# Fitting a minibinder to an actinomycete carrier domain

The site on this carrier domain-containing protein from Actinomycetes poses a mixed chemical problem: an exposed hydrophobic helix face, bordered by hydroxyls, backbone amides and charges of both signs. A binder has to cover the greasy middle while satisfying the polar rim. All structures and binding changes here come from computational prediction, not measurement.

Target: MTEVMSASPAPSSAGDVTSTEQEIIRISEEVLQRDGIKPEDDLFDLGVTSLAFIRILVRIHEKFGVAFTGAELGDDASIAHLSATVDEARTA

Starting binder, 92 residues: MSEKEKEKAERRRRRREYLKSAKDPKALFRALAEMEVDPEATASKEEEEEAREVLRSLERLSPEYAKELIALMSDEDFDRLKIAARERIRAA

Each trial changes the template, meaning the best design so far, and is compared with it.

## Trial 1: Glu50 to Phe, Val54 to Ile, Leu61 to Lys, Tyr65 to Arg

Flag on these changes: a large predicted affinity loss. No reliable pose emerges, so the new contacts are unknown. In the template, Glu50 forms a salt bridge with the target's Arg55, and Val54 touches the target's Leu51 and Arg55. Leu61 and Tyr65 rest on the target's His61. Removing an acid at one end and adding cations at the other may disturb both regions.

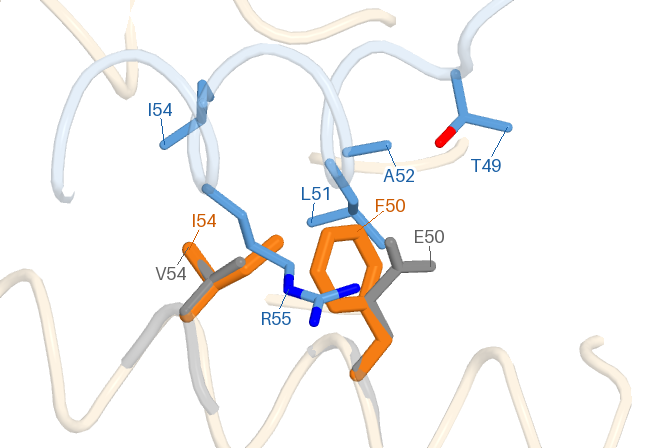
Glu50 to Phe and Val54 to Ile, overlaid on the template's pose near target Leu51 and Arg55, with old side chains gray, new ones orange and target residues blue. Here and below, any dashes link polar atoms that lie close in one sampled model; a bond that most other predictions lack is treated as absent in the text.

## Trial 2: Glu47 to Ala, Glu50 to Ile, Glu53 to Arg, Met73 to Phe

Bearing these substitutions, the binder is predicted to bind much less strongly. Ile50 keeps contact with the target's Leu51 but cannot form a salt bridge. Glu53 paired with the target's Arg55 and Arg59, whereas Arg53 puts a like charge beside Arg55. Repulsion plausibly contributes, and Phe73's added contact with the target's Ser50 does not rescue the variant.

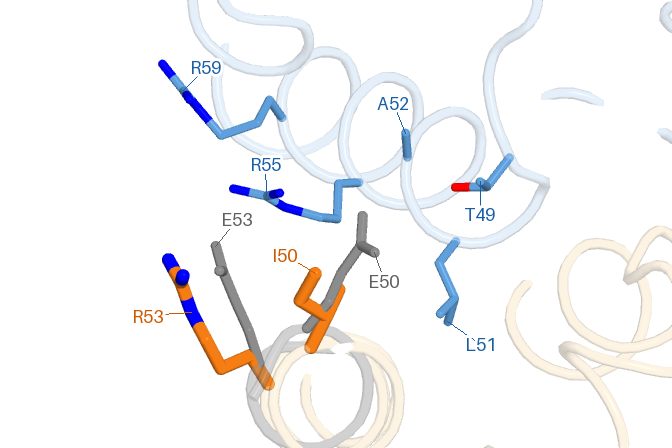
Glu50 to Ile and Glu53 to Arg near target Leu51, Arg55 and Arg59.

## Trial 3: Ala51 to Asp, Glu53 to Leu

This variant loses a great deal of predicted affinity. Leu53 gives up the salt bridges, and Asp51 places a charge at the edge of the target's hydrophobic Leu51. The binder's Glu50 also loses packing, and its Ser74 loses a hydrogen bond to the target's Ser50.

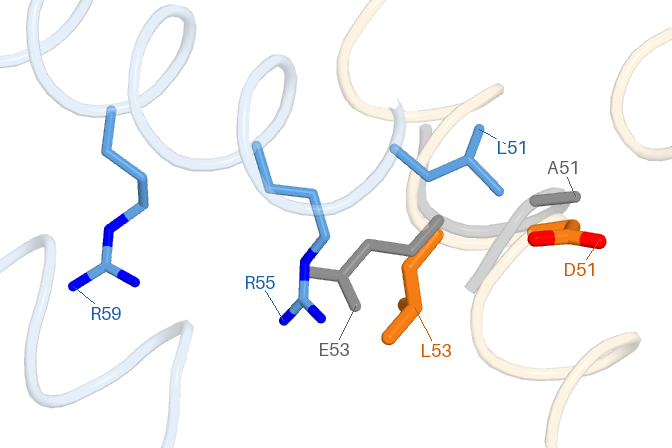
Glu53 to Leu and Ala51 to Asp near target Leu51, Arg55 and Arg59.

## Trial 4: Glu53 to Leu, Arg60 to Lys

For this pair, the computed result is rough parity with the template. Lys60 preserves the salt bridge to the target's Glu62, while Leu53 only grazes the target's Arg55. Glu53's salt bridges therefore look dispensable, which makes Asp51 the likelier cause of the previous loss.

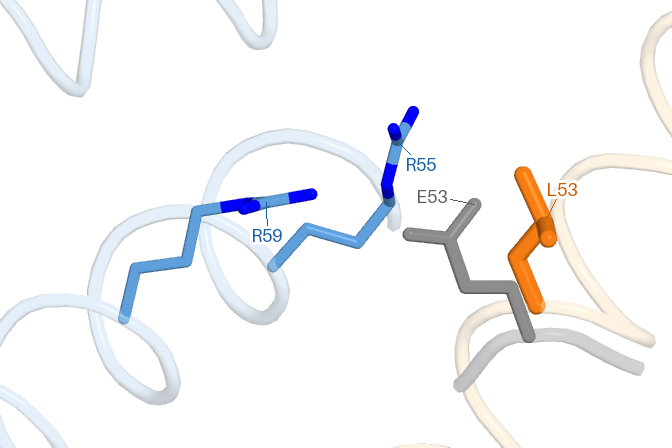
Glu53 to Leu beside target Arg55 and Arg59.

## Trial 5: Glu53 to Gln, Tyr65 to Lys, Leu69 to Met, Asp77 to Ser

Flag on this set: a steep fall in predicted affinity. Asp77 hydrogen-bonded to the backbone of the target's Ser50 and Leu51, at the start of a helix, where exposed amides suit a carboxylate. Ser77 keeps only the bond to the Ser50 side chain. Lys65 loses contact with the target's Phe68, and the binder's Glu50 parts from the target's Arg55. Any of these losses could contribute.

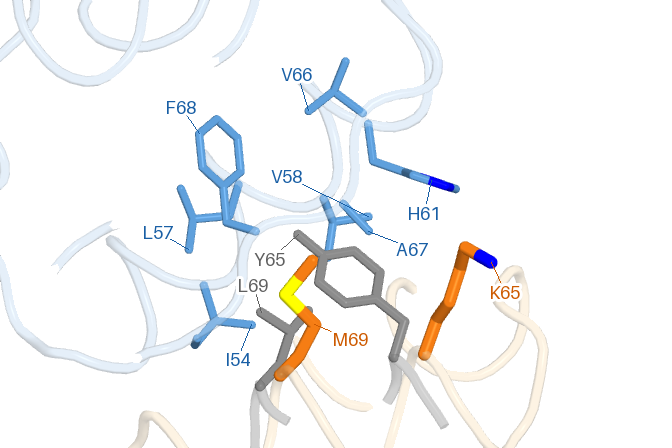
Tyr65 to Lys and Leu69 to Met near target Ile54, Leu57, His61 and Phe68.

## Trial 6: Ala51 to Val, Glu68 to Val, Leu69 to Phe, Asp77 to Trp

With these substitutions, modelled binding is far weaker, and no dependable pose is found. Trp77 cannot reproduce the carboxylate's hydrogen bonds. Phe69 may also be too bulky where leucine fitted against the target's Ile54 and Leu57.

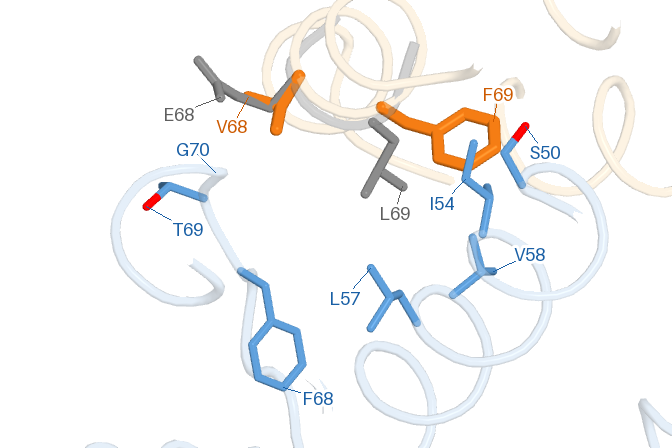
Leu69 to Phe and Glu68 to Val, overlaid on the template's pose near target Ile54, Leu57 and Thr69.

## Trial 7: Val54 to Ala, Met73 to Leu

This variant gains predicted affinity and becomes the template. Leu73 keeps methionine's contacts with the target's Leu51 and Ile54 and adds Ser50. Ala54 retains the target's Arg55 but leaves Leu51. The binder's Leu58 and Leu61 now reach the target's Ile54 and Val58 respectively, and its Glu50 hydrogen-bonds to the target's Thr49. The helices may be seating more snugly, though neither change is tested alone.

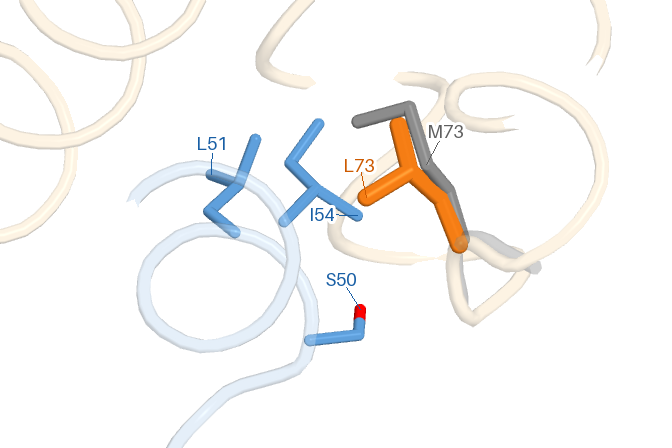
Met73 to Leu against target Ser50, Leu51 and Ile54.

## Trial 8: Tyr65 to His, Leu69 to Met

Here the prediction is approximate parity, so the template stands. His65 stays on the target's His61 and Ala67 but loses both packing and the backbone hydrogen bond at Phe68. Met69 keeps leucine's contacts and reaches that Phe68, perhaps compensating. The hydrogen bond does not appear essential.

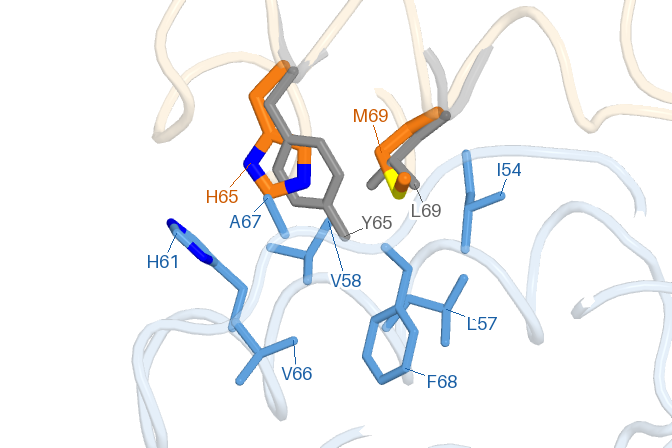
Tyr65 to His and Leu69 to Met near target Leu57, His61 and Phe68.

## Trial 9: Glu50 to Trp, Leu58 to Asn, Arg60 to Asn, Ser74 to Tyr

Flag on this group: a major predicted affinity loss, with no trustworthy pose. The replaced residues supplied hydrogen bonds to the target's Thr49 and Ser50, packing on Ile54 and the salt bridge to Glu62. The large rings may crowd the polar rim, but the cause cannot be isolated.

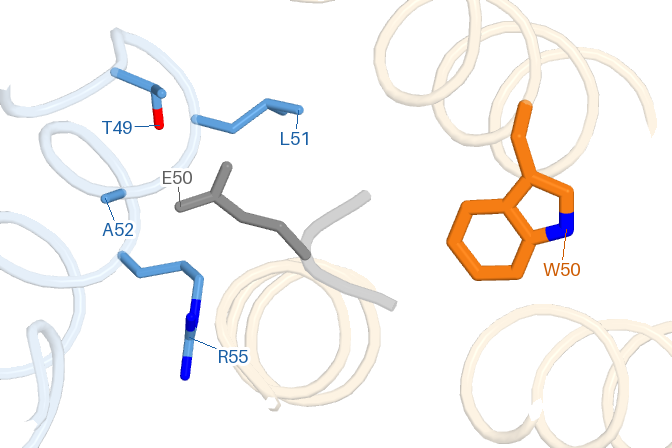
Glu50 to Trp, overlaid on the template's pose near target Thr49, Leu51 and Arg55.

## Trial 10: Glu50 to Gln, Arg60 to His, Tyr65 to Val, Leu69 to Ile

Carrying these changes, the binder is expected to bind less strongly. Gln50 keeps the hydrogen bond to the target's Thr49, but His60 loses the salt bridge to the target's Glu62. Val65 no longer reaches the target's Phe68, and Ile69 trades the target's Leu57 for Val58. Several modest losses may add up.

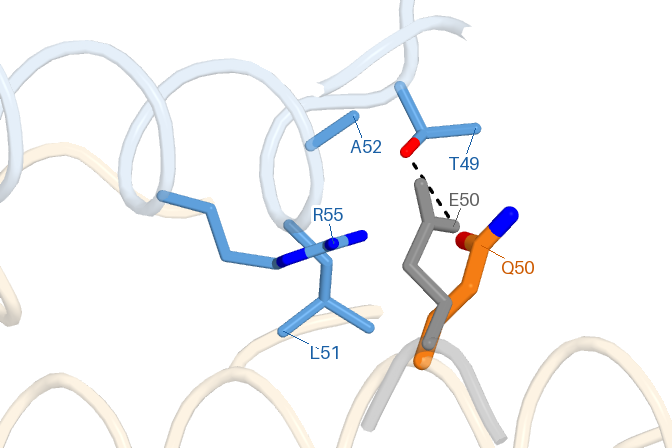
Glu50 to Gln near target Thr49, Leu51, Ala52 and Arg55.

## Trial 11: Lys8 to His, Leu61 to Met, Leu69 to Asp, Ser74 to Pro

This variant loses predicted affinity heavily. Asp69 gains a hydrogen bond to the target's Gly70 backbone, but leaves Leu57 and sets a charge against Ile54, which is probably costly. Pro74 has neither a hydroxyl nor a backbone NH, and both it and the binder's Asp77 lack the former hydrogen bonds to the target's Ser50.

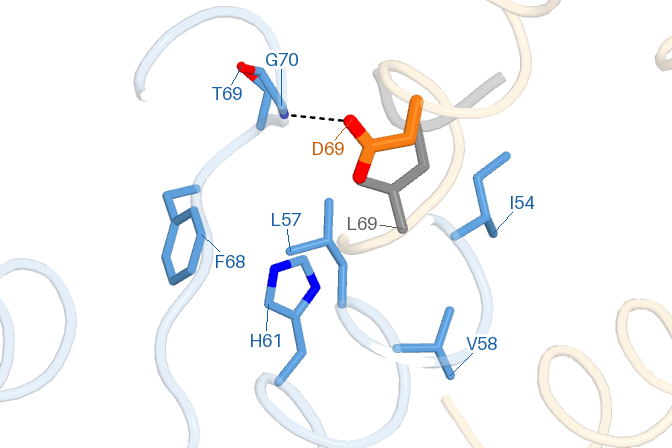
Leu69 to Asp near target Ile54, Leu57 and Gly70.

## Trial 12: Ser57 to Gln, Leu81 to Arg

The computed result for this pair is a large loss relative to the template. Gln57 still touches the target's Val58. Arg81, replacing a leucine that skimmed the target's Leu51, finds the target's Asp42 and Phe44 in a shifted pose. The binder's Leu73 leaves the target's Leu51, and its Ser74 loses the backbone bond to the target's Ser50. The new contacts seem a poor trade.

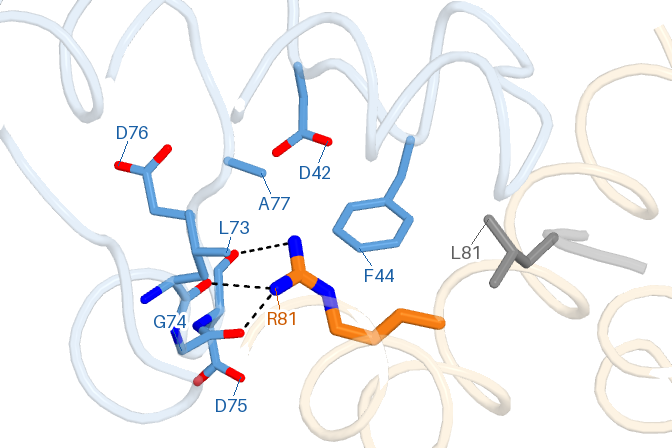
Leu81 to Arg near target Asp42, Phe44 and Asp75, with the old binder overlaid on the new pose.

## Trial 13: Ala51 to Phe, Glu53 to Asn, Leu61 to His, Leu69 to Asn

Flag on these four: sharply lower predicted affinity, and the pose is uncertain. Leu61 covered the target's Val58 and His61, and Leu69 covered its Ile54 and Leu57. Polar replacements probably serve that largely hydrophobic surface poorly.

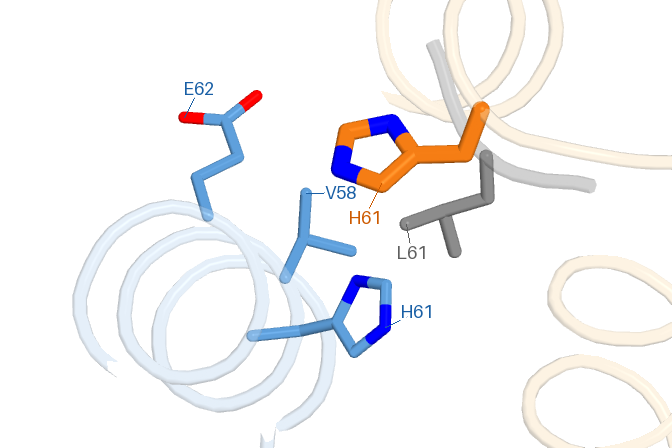
Leu61 to His near target Val58, His61 and Glu62.

## Trial 14: Glu50 to Ser, Asp77 to His

With both substitutions, the binder is predicted to bind less strongly. The short Ser50 loses the hydrogen bond to the target's Thr49. His77 still bonds to the target's Ser50 side chain, but not to the backbone there or at Leu51. The binder's Ser74 also loses a bond, suggesting that these polar contacts work as a network.

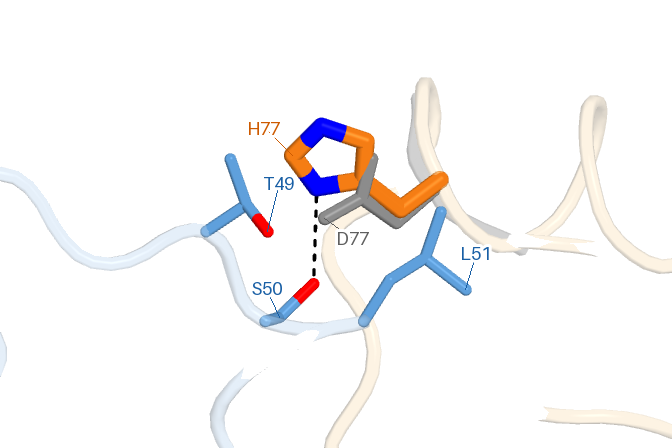
Asp77 to His beside target Thr49, Ser50 and Leu51.

## Trial 15: Pro25 to Ser, Glu53 to Leu, Ser57 to Ala, Phe78 to Tyr

This variant gains predicted affinity, and all four changes enter the template. Leu53 and Ala57 keep their predecessors' contacts with the target's Arg55 and Val58 respectively, while positions 25 and 78 make no lasting contact. Alanine favors helices and may suit Val58 better than serine, but the contacts alone do not explain the gain.

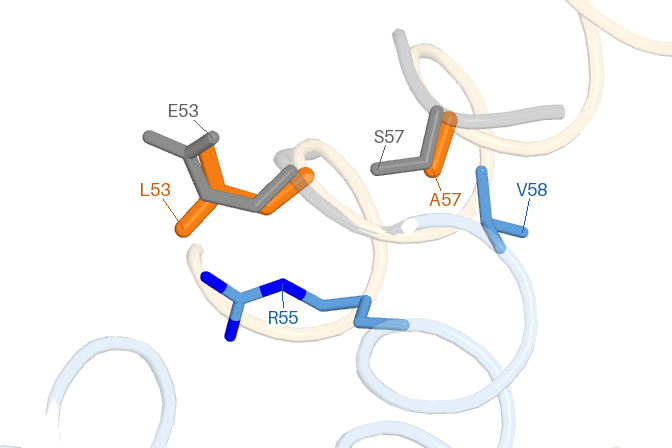
Ser57 to Ala and Glu53 to Leu against target Val58 and Arg55.

## Trial 16: Ala27 to Glu, Ala43 to Pro, Glu49 to Arg, Leu72 to Met

The modelled result is a gain over the template, and these changes are kept. Leu72 only brushed the target, whereas the longer Met72 lies against its Phe68, Thr69, Gly70 and Leu73. The binder's Arg12 also reaches that Gly70. Met72 is a plausible contributor, although the other three changes could act indirectly without touching the target.

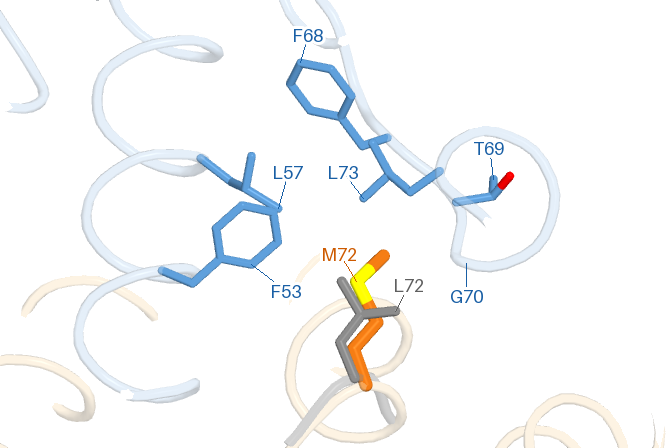
Leu72 to Met against target Phe68, Thr69, Gly70 and Leu73.

## The resulting design

The best design combines the changes from trials 7, 15 and 16. It is predicted to bind far better than the start, with a confidently modelled interface.

Final binder: MSEKEKEKAERRRRRREYLKSAKDSKELFRALAEMEVDPEATPSKEEEREARLALRALERLSPEYAKELIAMLSDEDYDRLKIAARERIRAA

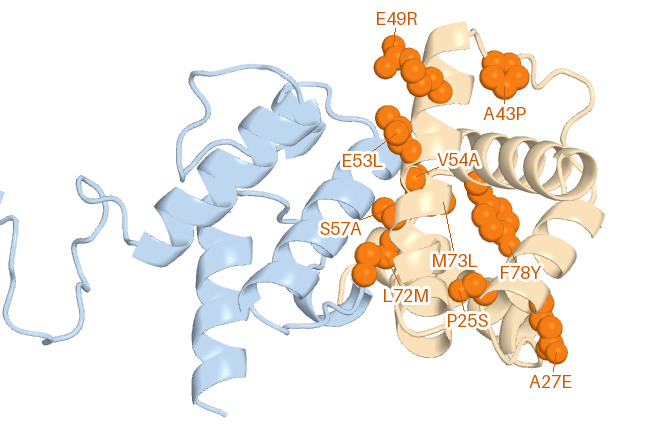
The whole final complex, with the target pale blue, the binder pale orange and side chains that differ from the start as orange spheres.

## What this target wants

The predictions favor aliphatic cover for the target's Leu51, Ile54, Leu57 and Val58, supplied by binder leucines at 58, 61, 69, 73 and 81 and small alanines at 54 and 57. Binder Tyr65 and Met72 extend that cover to the target's Phe68. His65 paired with Met69 is tolerated.

At the rim, the predictions favor binder Ser74 and Asp77 bonding around the target's Ser50, binder Glu50 beside the target's Thr49, and a cation at binder position 60 facing the target's Glu62. Binder position 53 needs no acid, and leucine serves there.

The predictions disfavor charged or polar groups on the hydrophobic face, arginine facing the target's Arg55, large aromatics replacing the rim's hydrogen-bonding residues, and new contacts that come with a displaced pose. Because every trial combines changes, these preferences for individual positions remain inferences.